Researcher: The target is a T9SS type A sorting domain-containing protein from the Bacteroidota/Chlorobiota group, possibly just one domain of it. Its site is a patch of strands and neighbouring loops, and the binder is a nanobody.

Target sequence: MMKKHFFPLLLCTLLAAAISAEASAQTALRSGTAVAPAEFSLEQNYPNPFNPSTTVAFSLPVAAQVSIKVSDILGREVATVLNAPRAAGKHTVQFSAGNLPSGLYFYKIVATAGANTFSETKRMILTK

Starting nanobody: EVQLVESGGGLVQAGGSLRLSCVASGIPLGRDYTAWYRQPPGNERDWVATIFRDGTYYADSVKGRFTVSRDNAKNTLYLQMNSLEPEDTATYYCWDDGGFIWGQGTLVTVSS

Computed backbone of the complex, before any changes:
Amino acid sequence: MMKKHFFPLLLCTLLAAAISAEASAQTALRSGTAVAPAEFSLEQNYPNPFNPSTTVAFSLPVAAQVSIKVSDILGREVATVLNAPRAAGKHTVQFSAGNLPSGLYFYKIVATAGANTFSETKRMILTK
Amino acid sequence: EVQLVESGGGLVQAGGSLRLSCVASGIPLGRDYTAWYRQPPGNERDWVATIFRDGTYYADSVKGRFTVSRDNAKNTLYLQMNSLEPEDTATYYCWDDGGFIWGQGTLVTVSS
């Protein structure tokens, strides 16, 4: 007869836990806690033009392997800004020009999440 | 087809002036970035000047002597080069972001 008393209590605790988890998720969304971005994006670097450092920002709706690389106007790869996994969310990374000459550069993101690949290229001006 | 055509190069004495033109066809110029680069004999292409978002930017070696400008109605990029020196001798190329393309270049020779 002990099993019948246990069954209602277990259902109540499971229901309460499920309601609490949903309420916590709803509260987080409603309290203005940063919601994972809806889409992949690459932002224009800031400052631009830059000397010698700039910040690159990007958004991931899901965790991804992220590569951000810099090429010159002739298409030669001249730097790697980032090559690492990143969680869902908004991210920033700093890039320093080092010995690169003044001029136009491209920075390209490639973010891979399972079968999905996002890529985007933007331009920046280094003015030393 | 998309093309950039540079013109206005030639032989000029040191201290002289030239105006280069780059006419675009098949695309509008200057949507994002347009630029002048130059390649001195036996050297790599060097940045000269850029127009970006109505701003103009110059390499230190040409600042105060060169002026980049654009005429959107003529779809043309210009480079006014004043106070030319022998070190300005190069093939000058225009580049446009909209087509990811280079022109074929125009040779500038500055004699002493």

How do they meet?

Modeller: All structures and binding effects here are computed, not measured. Numbering is sequential along each chain, with no antibody scheme. The target's strands offer hydrophobic L104, F106 and I125 alongside charged R123. The nanobody covers these with its CDR loops, while its framework reaches target loop residues such as I73 and L74.

Researcher: With that design as the baseline, what does F100M in CDR3 do?

Modeller: Computed binding goes down. The phenylalanine rests against target F106, whereas methionine finds no lasting partner, suggesting that ring-to-ring contact matters. New contacts from binder R45 to target L74 and binder Y57 to target T127 do not compensate.

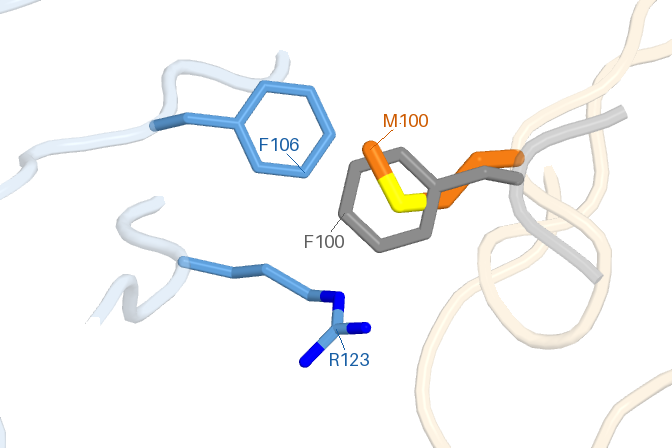
F100M near target F106 and R123, with the old side chain gray, the new one orange and target residues blue. Each close-up shows one of several predicted models, with close polar atoms joined by dashes; some don't hold up in repeat predictions, and the text doesn't count them.

Researcher: What about T50S, R53Y and D97V together?

Modeller: The modelled interface deteriorates sharply, and the mutant cannot be placed reliably. In the baseline, binder T50 touches target L104, binder R53 has no stable partner, and binder D97 forms a salt bridge with target R123. Losing that charge pair is a plausible cause, though not isolated here.

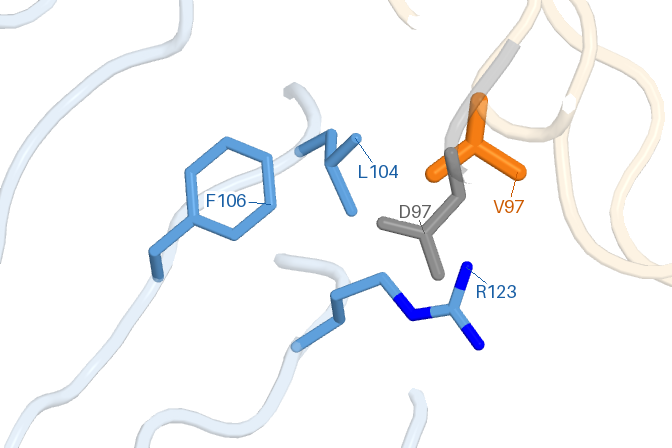
D97V with target L104, F106 and R123.

Researcher: And Y33R, T50S and D97L?

Modeller: They are predicted to be strongly deleterious, leaving the binding geometry uncertain. Y33 in CDR1 normally lies against target L104, R123 and I125, and hydrogen-bonds to target N48 and the R123 backbone. Adding a positive charge while removing the aspartate probably suits that target arginine poorly.

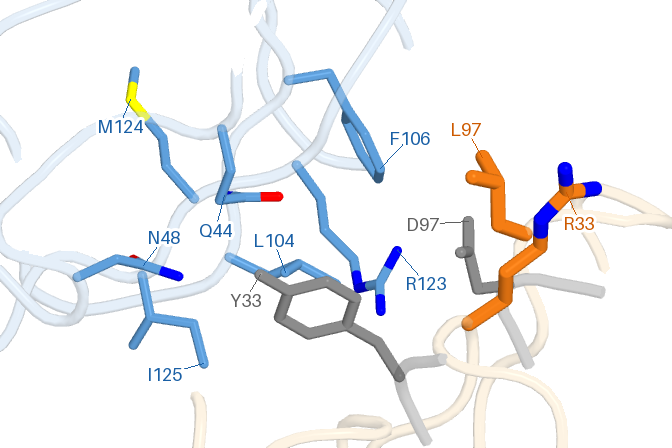
Y33R and D97L among target residues including L104, R123 and I125.

Researcher: How does F52V with Y57S and D97E fare?

Modeller: Computed binding goes down, with no dependable placement. Glutamate keeps the negative charge, but CDR2 loses two rings: F52 from target I125, and Y57 from target P49 and I125. Either reduced coverage or the longer acid could be responsible.

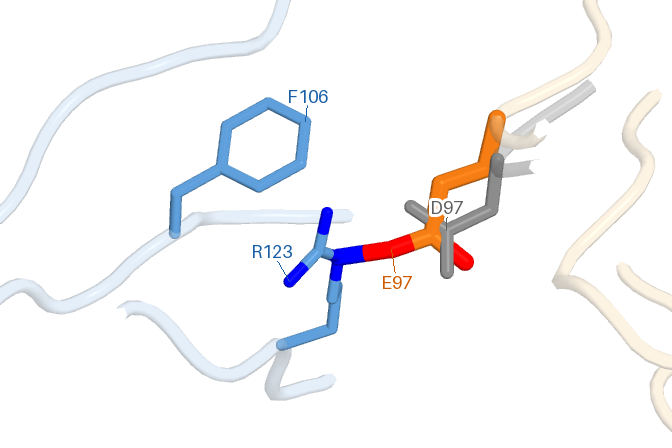
D97E beside target F106 and R123.

Researcher: What happens with F52H alone?

Modeller: The modelled interface improves, making this the new baseline. The more polar histidine gives up phenylalanine's contact with target I125, and binder Y33 loses its hydrogen bond to the target R123 backbone. These losses do not explain the gain.

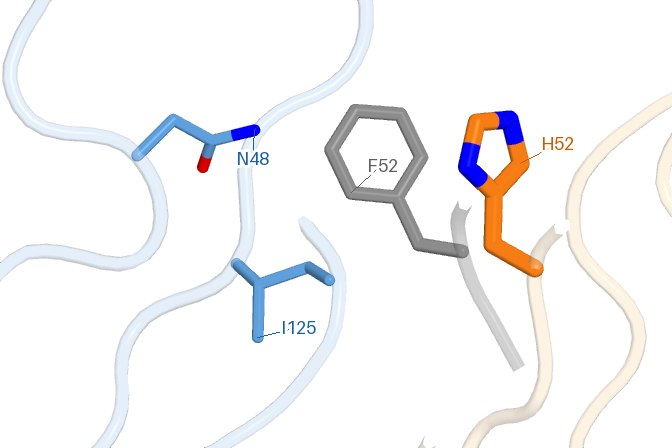
F52H with target N48 and I125.

Researcher: And D54E in CDR2?

Modeller: It is predicted to be neutral, so the baseline keeps D54. Neither acid engages the target consistently, which may be why the extra length matters little.

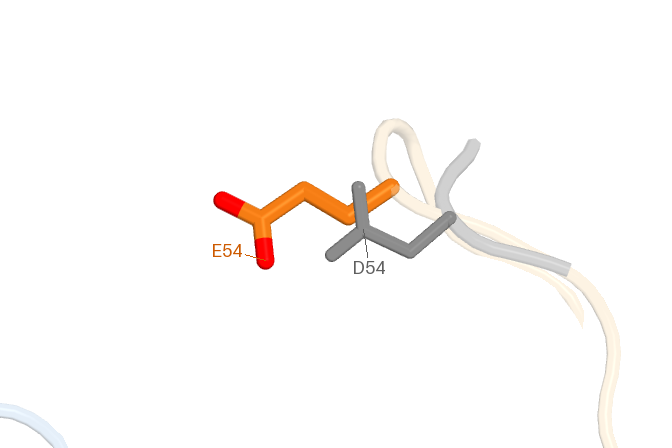
D54E, with no target residue near enough to show.

Researcher: What do Y33K, Y57T and D97T do?

Modeller: Computed binding goes down steeply, and no trustworthy arrangement emerges. The mutant removes the rings covering target P49, L104 and I125, along with the acid paired with target R123. Lysine may also repel that arginine.

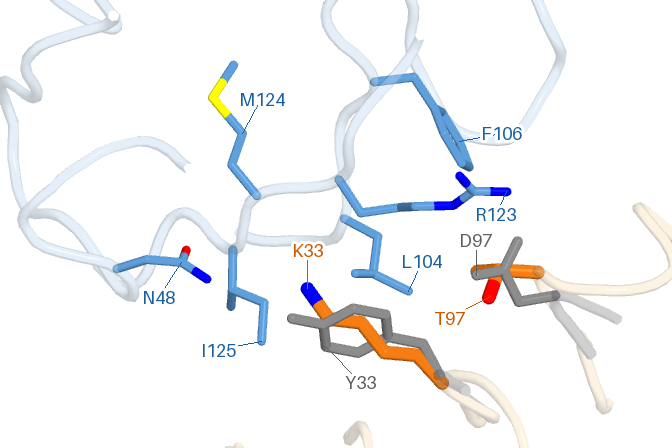
Y33K and D97T overlaid on the baseline pose, near target L104, R123 and I125.

Researcher: What about D32N, T34S and G55D?

Modeller: The combination is predicted to be beneficial, and all three join H52 in the baseline. Binder residue 32 only grazes target R123 before and after, while positions 34 and 55 make no persistent contact. Binder Y33 loses its contact with target I125, and binder D97 loses its packing against target R123 but keeps the salt bridge. The contacts leave the benefit unexplained, and no single mutation can take the credit.

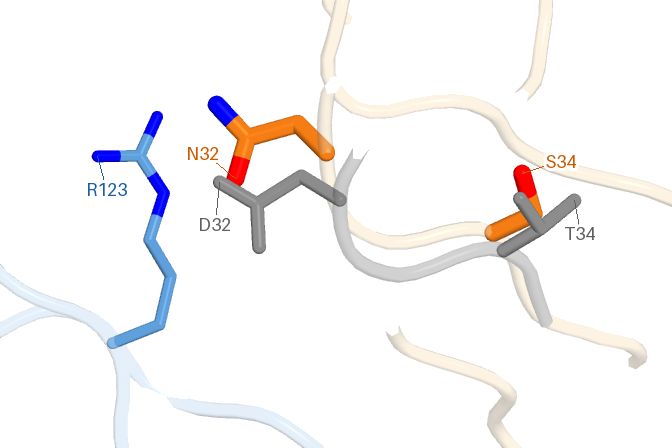
D32N and T34S with target R123.

Researcher: How does W95L in CDR3 compare?

Modeller: The modelled interface deteriorates greatly. Tryptophan spans target I73, L104 and F106, but leucine reaches only I73. Binder D97 gains contact with target F106 without rescuing the mutant. Hydrophobicity alone seems insufficient, and the patch probably needs the broad indole ring.

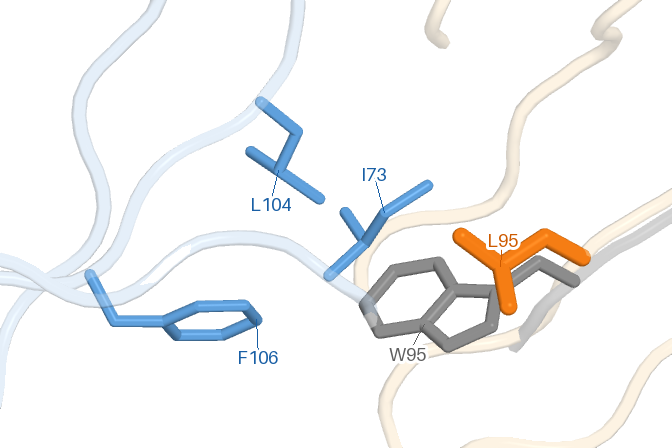
W95L with target I73, L104 and F106.

Researcher: And Y57N with D97Y and F100M?

Modeller: Computed binding goes far down, and the new contacts cannot be assigned. The mutations remove the rings against target P49, I125 and F106, plus the charge facing target R123. F100M is already unfavorable alone in the starting design, but its share here is unknown.

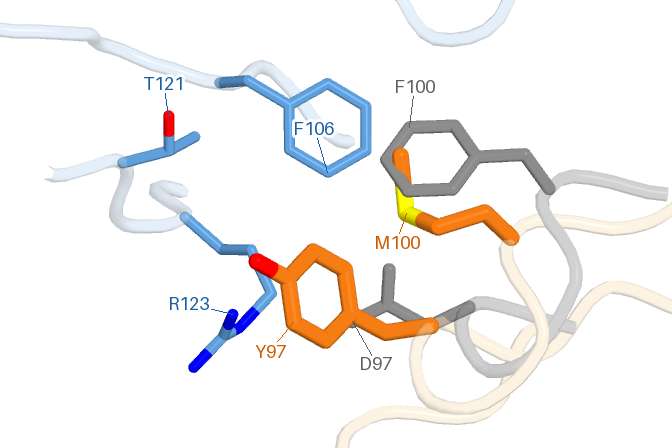
D97Y and F100M near target F106, T121 and R123.

Researcher: What comes of N32H, Y33F and T50V?

Modeller: This mutant is predicted to be highly deleterious. Phenylalanine keeps tyrosine's contacts with target L104 and R123, while histidine loses a faint contact with that arginine. Valine brushes target L104 as well as I125, which threonine already skims. Such small shifts hardly explain the result, although the two lost hydroxyl groups might contribute.

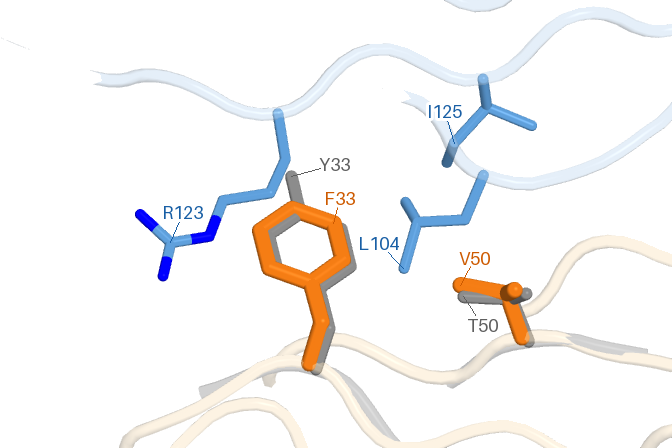
Y33F and T50V with target L104, R123 and I125.

Researcher: What about Y33E, Y57T and W95E?

Modeller: The modelled interface deteriorates severely, with no settled orientation. Three aromatic side chains that cover target P49, I73, L104, F106 and I125 disappear. Burying two carboxylates on this nonpolar surface would probably be costly, even with target R123 nearby.

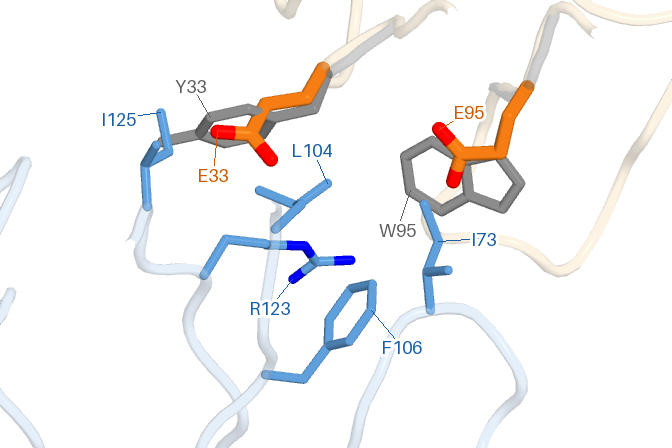
Y33E and W95E overlaid on the baseline pose, with target I73, L104, F106, R123 and I125.

Researcher: And Y33S by itself?

Modeller: Computed binding goes down sharply, and the nanobody's position becomes uncertain. Serine keeps a hydroxyl but is presumably too short to replace the ring against target L104 and R123. Here the loss traces to binder position 33 alone.

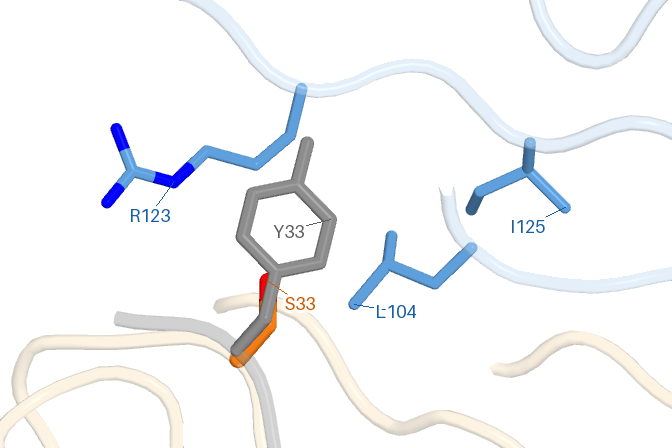
Y33S overlaid on the baseline pose, with target L104, R123 and I125.

Researcher: What does D97S do?

Modeller: It is predicted to be strongly deleterious. The salt bridge to target R123 gives way to glancing contacts with target F106 and R123. Serine is both smaller and uncharged, so either difference could matter.

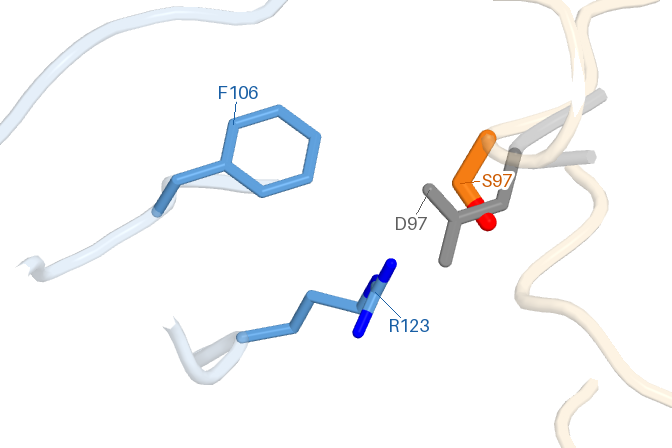
D97S near target F106 and R123.

Researcher: And D97N?

Modeller: The modelled interface again deteriorates greatly. Asparagine is about the size of aspartate and sits against target R123, but cannot form the salt bridge. Together with D97S, this points to charge as the important property.

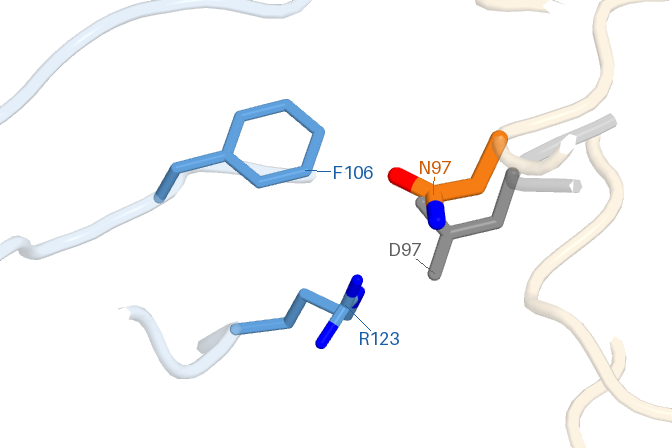
D97N beside target F106 and R123.

Researcher: How do Y33D, Y57F and F100Y fare?

Modeller: Computed binding goes down heavily, without a credible docked arrangement. Binder positions 57 and 100, which in the baseline meet target P49, I125 and F106, stay aromatic. Losing the ring over target L104 and R123 is the likeliest cause given Y33S, though the other mutations may contribute.

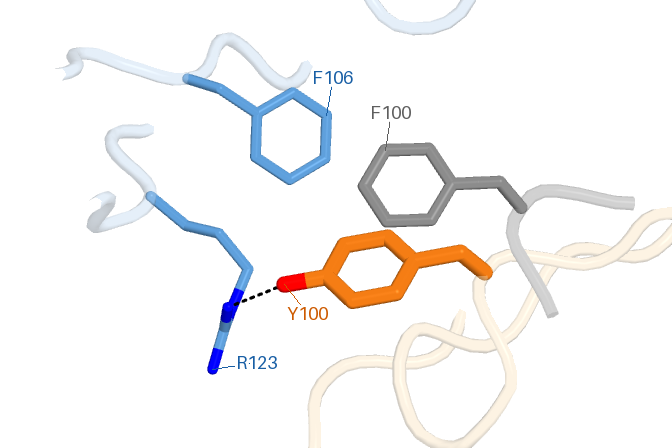
F100Y with target F106 and R123.

Researcher: What about Y33L, T50S and Y57F?

Modeller: They are predicted to be severely deleterious, and the resulting contacts are unclear. Leucine may be a poor substitute for a flat ring against target L104 and R123. However, binder T50 also skims target I125 and binder Y57 meets target P49 and I125, so the effects cannot be separated.

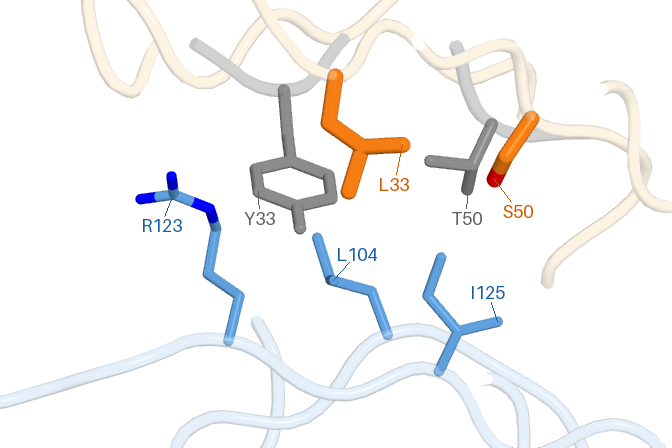
Y33L and T50S near target L104, R123 and I125.

Researcher: Which design is best overall?

Modeller: The one carrying D32N, T34S, F52H and G55D. Its predicted binding is far better than the starting design's, with moderate confidence in the modelled interface.

Final nanobody: EVQLVESGGGLVQAGGSLRLSCVASGIPLGRNYSAWYRQPPGNERDWVATIHRDDTYYADSVKGRFTVSRDNAKNTLYLQMNSLEPEDTATYYCWDDGGFIWGQGTLVTVSS

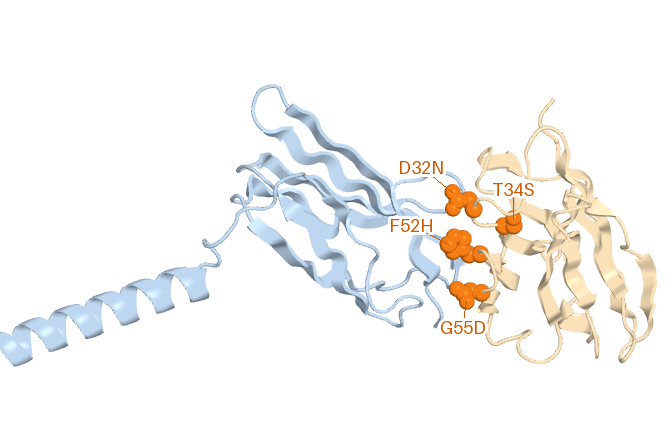
The final complex, with the target pale blue, the binder pale orange and side chains that differ from the start as orange spheres.

Researcher: What does this target want from a binder?

Modeller: The predictions favor broad aromatic coverage beside one charge pair. On the binder, that means W95 across target I73, L104 and F106, Y33 against target L104 and R123, F100 against target F106, and negatively charged D97 paired with target R123. Single mutations support each of these.

Binder Y57 covers target P49 and I125, though it changes only in combinations. The framework adds aromatics that no mutant tests: Y37 meets target I73 and hydrogen-bonds to the L104 backbone, W47 covers target S102, G103, I125 and T127, and W102 meets target I73 and L74.

The predicted gains come from CDR1 and CDR2 positions around this core, for reasons the contacts do not reveal. Within it, the predictions argue against shrinking the rings, replacing them with charged side chains, or neutralizing binder position 97.